The target was small ribosomal subunit protein eS6 from Halorubrum lacusprofundi.

Target sequence: MAEFKVVIADPNTGETFQREVDGQDANRFLGRDIGDEIGGDAVGLSEHTIAITGGSDETGRPMREDVSGTRLKELLLEGGVGFEPSREGERKRITVRGREIDNDVAQINVSVVEGDDVAAALGEGDADADDADEE

Starting minibinder, 94 residues: GLSEEDRAAIRALVRELRDLKSQFRAAYVAYKASGSEEDRRELERLKEEIGRVIYEIEEYFGGGDAWYEAFKDDSDPIEMLANIRMLIDYAQSQ

Predicted complex (target, then binder):
């Protein structure tokens, strides 16, 4: 049974929210790719449209739109990483996940593409918004 | 696994990342309203600071910099905000 933590970004305010989805709501994401748009009712936004922008699996490997399917892929990146200088010709291996959502995905990012006032629609008097870290 | 010292360090970095995320969101709203070069430069400065913190957090997880590399190459502030939140949520679940 699929379960996801979905991060919802509001492009008007830059606020982010998190909702956990399971059951039929989670099934709305299975088989979808980064870039797909679906109805926002899957995350409690019945009058909104959302676009899938990213995600990661349980071990923290991020999804990449340019990698097809649901598989893990090692990418070879030229140059150094972090804040250290790279040597010419140096390559770094990273592991990423493909763009298609399956049961191994743990977190999904979406952005609202149609609809306003995401906080009100989600009933945000709760501690789920960014301002919750003011604890 | 992660030692208690590592977990304490991660919590401190996550706290810093939350603060930077809040600043980045405010800078995004300001730039969206103004379109000014000053506001754009503030977003760029914050992106660099956030990238450092993402890199430091990711080193604790042994993941090979995948989050940092994705963030470094991203140019969409909304995707950046979501990705920062996603990393915060991941780090706190560990």
């Amino acid at each position: 049974m699929a379960e996801f933590k979905v991060v919802i970004a509001d492009p008007n305010t830059g606020e982010t929210f998190q909702r956990e989805v399971d059951g039929q709501d989670a099934n709305r994401f299975l088989g979808r790719d980064i870039g797909d748009e679906i109805g926002g009712d899957a995350v409690g936004l019945s009058e909104h449209t959302i676009a899938i922008t990213g995600g990661s699996d349980e071990t923290g490997r991020p999804m990449r739109e340019d990698v097809s399917g649901t598989r893990l892929k090692e990418l070879l990146l030229e140059g150094g990483v972090g804040f250290e200088p790279s040597r010419e010709g140096e390559r770094k291996r990273i592991t990423v996940r493909g763009r298609e959502i399956d049961n191994d995905v743990a977190q999904i990012n979406v952005s609202v593409v149609e609809g306003d006032d995401v906080a009100a629609a989600l009933g945000e008097g709760d501690a789920d918004a960014d301002d919750a870290d003011e604890e | 696994g992660l030692s208690e010292e590592d977990r304490a360090a991660i919590r401190a970095l996550v706290r810093e990342l939350r603060d930077l995320k809040s600043q980045f969101r405010a800078a995004y709203v300001a730039y969206k309203a103004s379109g000014s070069e000053e506001d754009r430069r503030e977003l760029e400065r914050l992106k660099e600071e956030i990238g450092r913190v993402i890199y430091e957090i990711e080193e604790y997880f042994g993941g090979g910099d995948a989050w940092y590399e994705a963030f470094k190459d991203d140019s969409d502030p909304i995707e950046m905000l979501a990705n920062i939140r996603m990393l915060i949520d991941y780090a706190q679940s560990q």

The site spanned several target strands and their adjoining loops. Binder helix 1 lay along target P11 to T16, and helix 4 crossed the strands bearing target V7, T53 and N109. Helices 2 and 3 met a patch around target P62, L77, F83 and I94. Every structure and outcome here came from computation, and none from measurement. Below, residues belong to the binder unless marked as the target's.

## Variant 1: E79→Q/R85→F/Y90→H

My read on E79→Q/R85→F/Y90→H was a large loss in predicted affinity relative to the start. R85 had hydrogen-bonded to target T16 and formed a salt bridge with target D130, whereas phenylalanine offered only packing. H90 gave up the tyrosine's hold on target T59 and G60, Q79 stayed on target T53, and the pose shifted. The losses at 85 and 90 were both plausible causes.

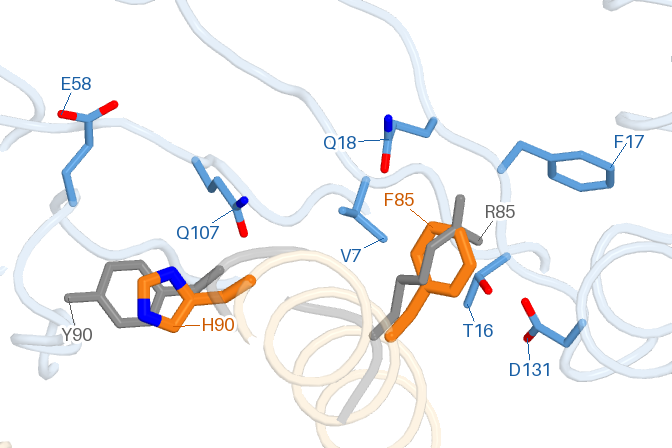
R85→F and Y90→H near target V7, T16, Q18 and E58, with old side chains gray, new ones orange and target residues blue. Here and below, any dashes link polar atoms that lie close in one sampled model; the text goes by what most predictions agree on, which may be fewer bonds.

## Variant 2: K32→V/A66→F/L81→N

Introducing K32→V/A66→F/L81→N was predicted to lower binding sharply. The binder could not be placed reliably, leaving only the old contacts to interpret. A66 had sat against target P62 and I94, and L81 against target G14, while K32 only grazed the surface. A bulky ring at 66 or a polar amide at 81 may have spoiled a close fit.

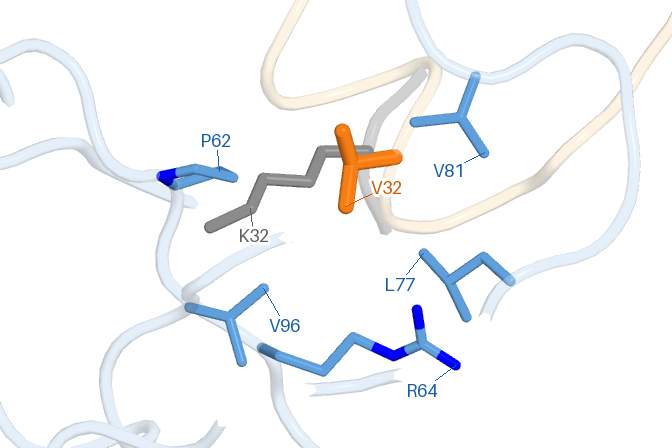
K32→V, with the old binder overlaid on the new pose, near target P62, R64, L77 and V81.

## Variant 3: E79→D/Y90→F

With E79→D/Y90→F in place, the modelled binder appeared to match the start. D79 hydrogen-bonded to target T53. F90 lost the hydroxyl's bond to the target T59 backbone but still covered target T59 and G60, suggesting that the ring mattered more than its hydroxyl.

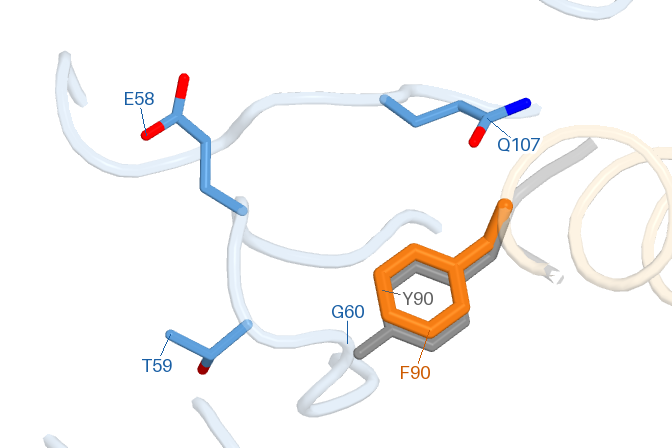
Y90→F beside target E58, T59 and G60.

## Variant 4: A8→L/K21→Y/R85→Q

I read A8→L/K21→Y/R85→Q as a steep drop in predicted affinity. No dependable pose emerged. A8 had made no lasting contact, but K21 and R85 had both bonded to target T16 and paired with target D130. Removing both positive charges together may have left that region poorly anchored.

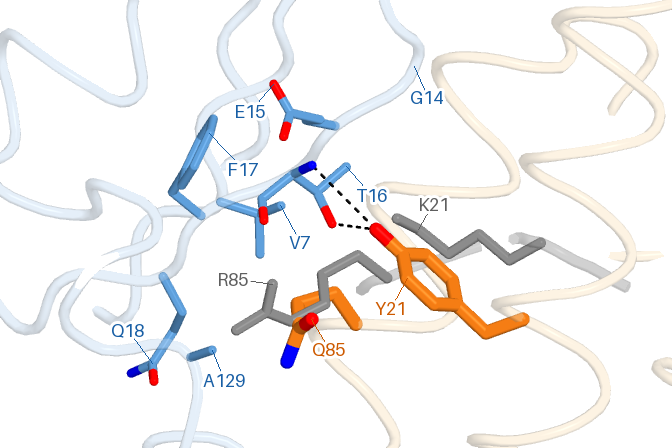
R85→Q and K21→Y near target V7, E15, T16 and Q18.

## Variant 5: Y55→V/R85→M

Introducing Y55→V/R85→M greatly lowered computed binding and left the pose uncertain. Y55 had rested on target G82, which a short valine might not reach. Methionine kept much of the length of R85 without its charge or hydrogen-bond donors. The effects could not be separated, and the start remained the current lead.

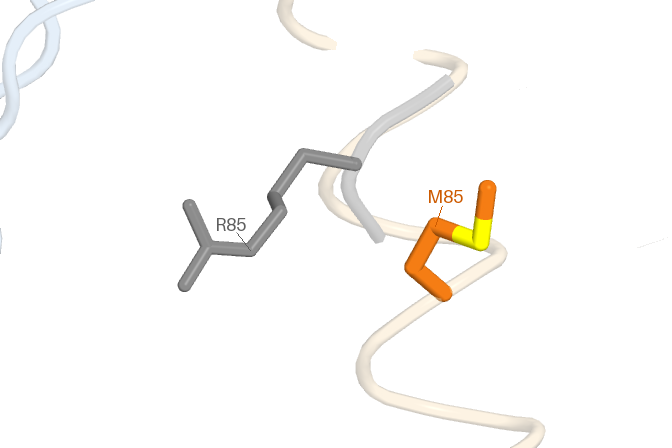
R85→M, with the old binder overlaid on the new pose and no target residue near enough to draw.

## Variant 6: V29→L/A70→V

With V29→L/A70→V in place, the modelled binder appeared to underperform the current lead. L29 touched target T13 as valine had, and V70 newly reached target P62. Neither contact explained the decline, although elsewhere D65 lost its packing on target V81 and its salt bridge to target K92.

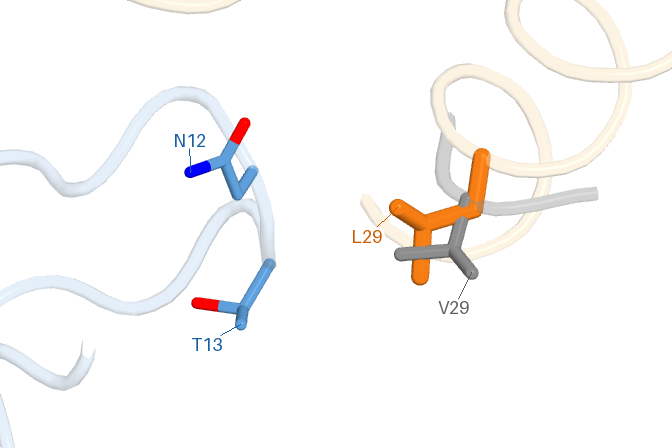
V29→L beside target N12 and T13.

## Variant 7: R18→E/V29→L/G63→L

My read on R18→E/V29→L/G63→L was a gain in predicted affinity, and this became the current lead. L63 gave the binder's loop a side chain to lay against target G60 and R61, where glycine had made no stable contact. L29 stayed on target T13, and E18 lost the arginine's glancing touch on target D133. The new loop packing seemed the likeliest contributor, though it was not tested alone. The gain came even as R85 lost its hydrogen bonds to target T16.

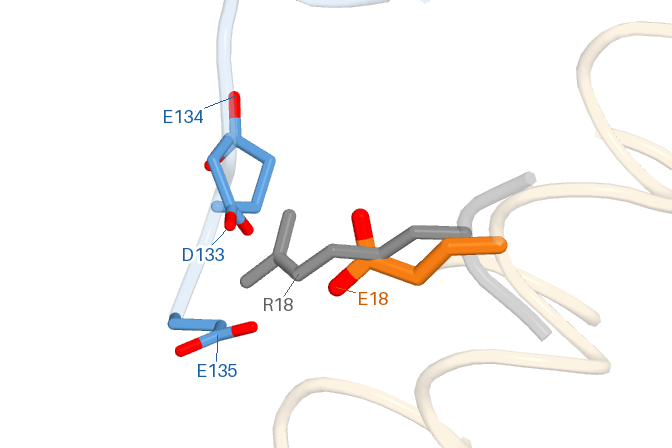
R18→E near target D133, E134 and E135.

## Variant 8: W67→Y/K72→M/E79→P

Introducing W67→Y/K72→M/E79→P left predicted binding about level with the current lead. Y67 traded the tryptophan's bond to the target G60 backbone for one to target S56, while still touching target P62. P79 kept the contact with target T53, and position 72 stayed off the interface. These mutations were not carried forward.

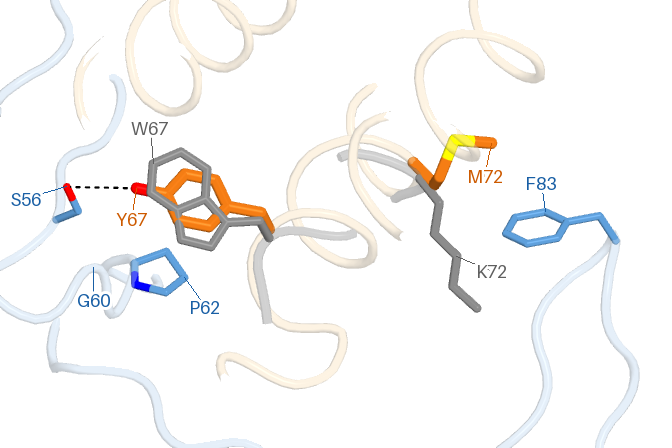
W67→Y and K72→M with target S56, G60, P62 and F83.

## Variant 9: K72→W/M86→S

With K72→W/M86→S in place, the binder was predicted to fall behind the current lead. M86 had stretched across target G55, S56, Q107 and N109. Serine hydrogen-bonded to target Q107 and N109 but could not fill the same space. Since position 72 again made no lasting contact, the lost methionine packing was the likelier cause.

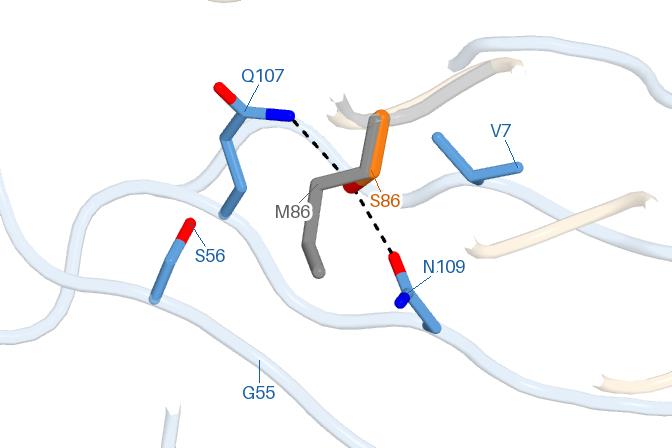
M86→S among target G55, S56, Q107 and N109.

## Variant 10: E69→Y/R85→Q

I read E69→Y/R85→Q as a slight gain in predicted affinity, enough to make it the current lead. Y69 gave up a salt bridge to target K92 and set a ring against the nonpolar target L77 and I94. Q85 kept the packing on target V7 and Q18. R85→Q had also appeared in variant 4, but here K21 remained and the arginine had already lost its polar contacts, which may have made it easier to replace.

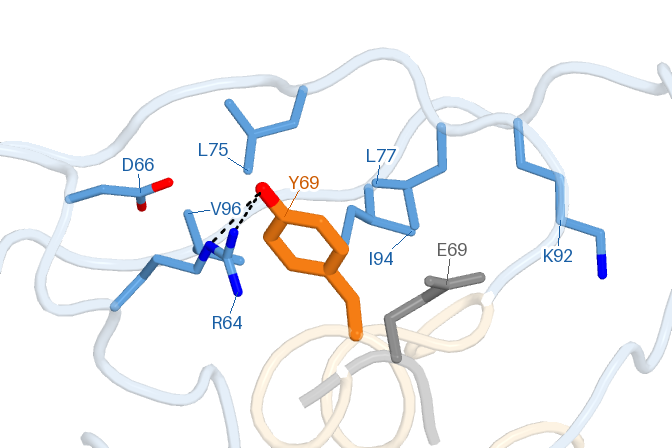
E69→Y near target L77, K92 and I94.

## Variant 11: A70→V/I78→V

Introducing A70→V/I78→V left computed binding essentially unchanged, and the current lead stood. V78 still reached target P11 despite being shorter. V70 added contact with target P62, as in variant 6, again without evident benefit.

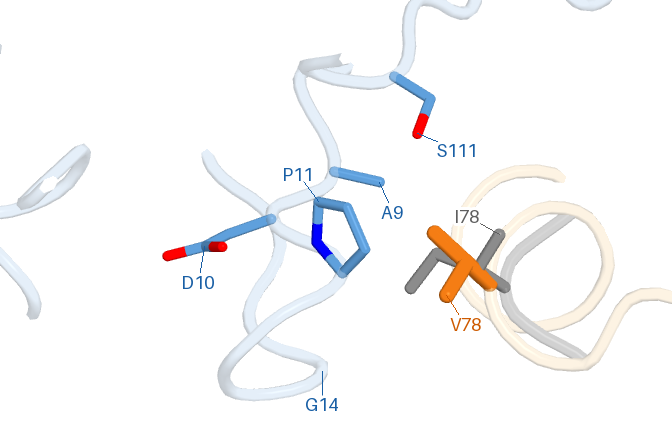
I78→V near target A9, D10 and P11.

## Variant 12: G51→R/A66→P/Q85→K

My read on G51→R/A66→P/Q85→K was a large loss in predicted affinity. P66 touched target G60 and P62 but lost the alanine's contact with target I94, and its rigid ring may have altered the start of helix 3. K85 left target Q18 and formed a salt bridge with target D128, while R51 only brushed the target. No single mutation could be blamed.

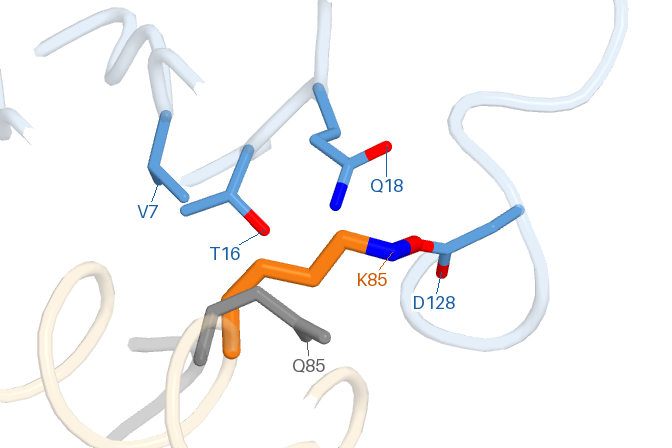
Q85→K with target V7, T16, Q18 and D128.

## Variant 13: D65→G/N83→F

With D65→G/N83→F in place, the modelled binder appeared to outbind the current lead, and replaced it. Direct contacts did not explain this: D65 lost its salt bridge to target K92, N83 lost its hydrogen bond to target N109, and both replacements only skimmed the target. Y55 did gain a hydrogen bond to target K92, so glycine may have allowed a useful local rearrangement.

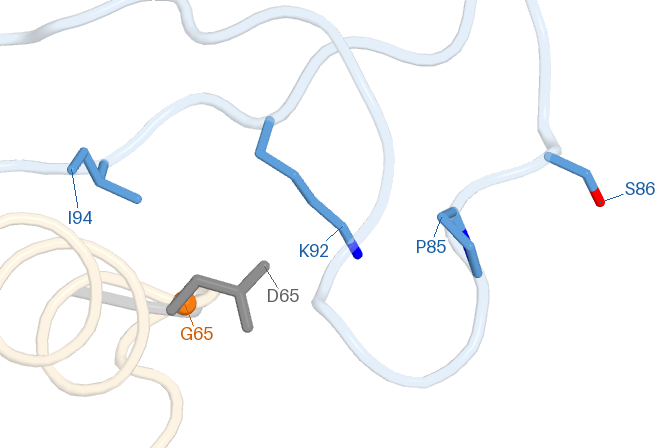
D65→G near target P85, S86, K92 and I94.

## Variant 14: A66→M/Y69→V

Introducing A66→M/Y69→V was predicted to leave binding much as it was, so neither mutation was kept. M66 extended the alanine's contacts to target R61 and T95. Meanwhile V69 no longer reached target L77, and L63 came away from target G60 and R61. Gains and losses may have cancelled.

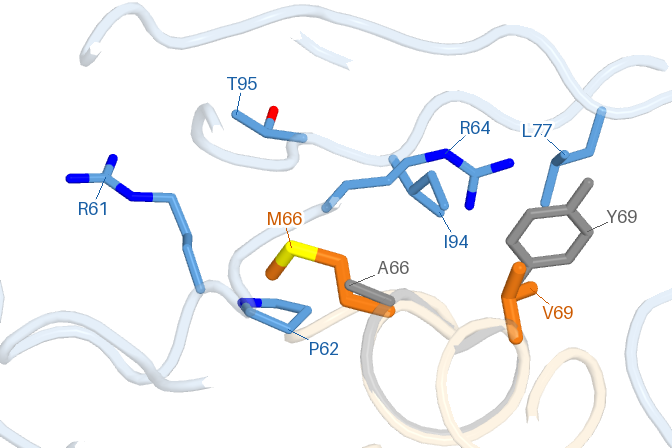
A66→M and Y69→V among target R61, P62, L77, I94 and T95.

## Variant 15: L63→Y/A66→I

With L63→Y/A66→I in place, the modelled binder appeared weaker than the current lead. Y63 exchanged the leucine's packing on target G60 and R61 for a hydrogen bond to the target T59 backbone. I66 added contact with target R61, though its branched side chain may have suited the helix less well. The result was consistent with a useful role for L63, without isolating it.

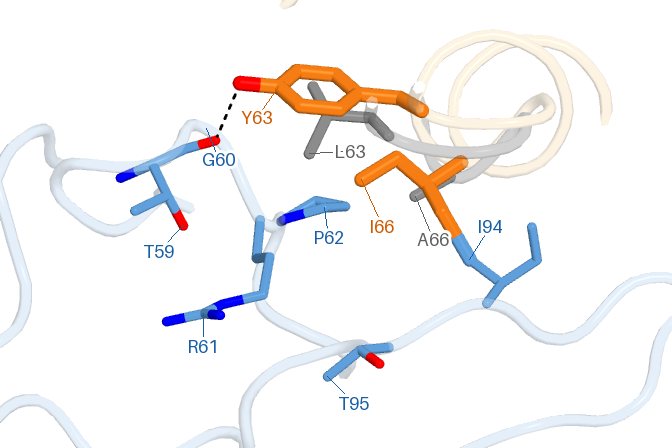
A66→I and L63→Y near target T59, G60, R61, P62 and I94.

## Variant 16: Y69→E/D89→N

I read Y69→E/D89→N as making no real difference to predicted affinity, and the current lead stayed. N89 kept a hydrogen bond to target Q18 and added one to target Q107. E69 still lay against target L77 and I94, suggesting that an aromatic ring was not essential there.

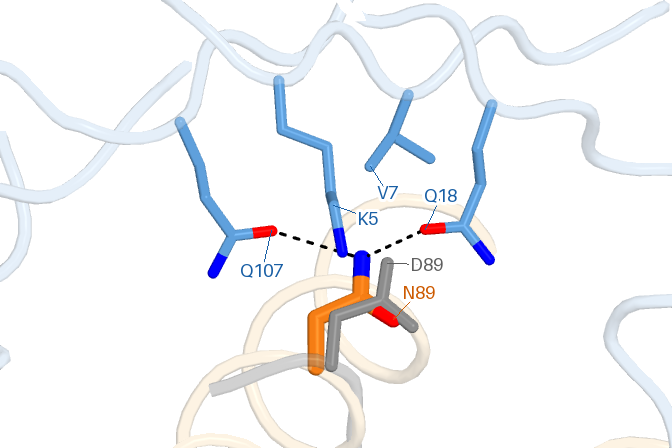
D89→N with target K5, V7, Q18 and Q107.

## The resulting design

Variant 13 was the best overall, with predicted binding far better than that of the start. It carried R18→E/V29→L/G63→L/D65→G/E69→Y/N83→F/R85→Q.

Final sequence: GLSEEDRAAIRALVRELEDLKSQFRAAYLAYKASGSEEDRRELERLKEEIGRVIYEIEEYFGLGGAWYYAFKDDSDPIEMLAFIQMLIDYAQSQ

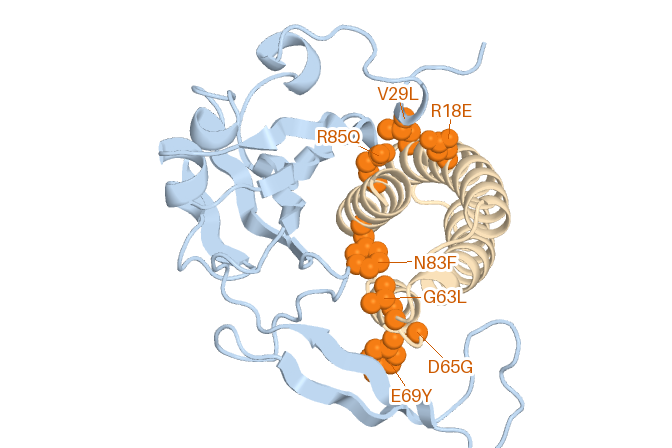
The final complex, with the target pale blue, the binder pale orange and side chains that differ from the start as orange spheres.

## What the predictions favored

Along helix 4, the predictions favored a long nonpolar side chain at 86, covering target G55, S56, Q107 and N109, and tyrosine or phenylalanine at 90, over target T59 and G60. Position 89 reached target Q18 with either an acid or an amide, and position 79 tolerated varied side chains. Glutamine served at 85 in designs that retained K21. On helix 1, K21, R25 and Y28 supplied hydrogen bonds along target P11 to T16.

Around the binder's loop and helix 3, the favored designs had leucine at 63 against target G60 and R61, alanine at 66, a hydrogen-bonding aromatic at 67, and a side chain at 69 long enough to span target L77 and I94. G65 and F83 were favored as a pair, for unclear reasons.

The predictions argued against serine at 86, against removing the charges at 21 and 85 together, and against phenylalanine, proline or isoleucine at 66, although each warning came from combined mutations. They also discouraged trading established packing for a new hydrogen bond, as happened at 63 and 86.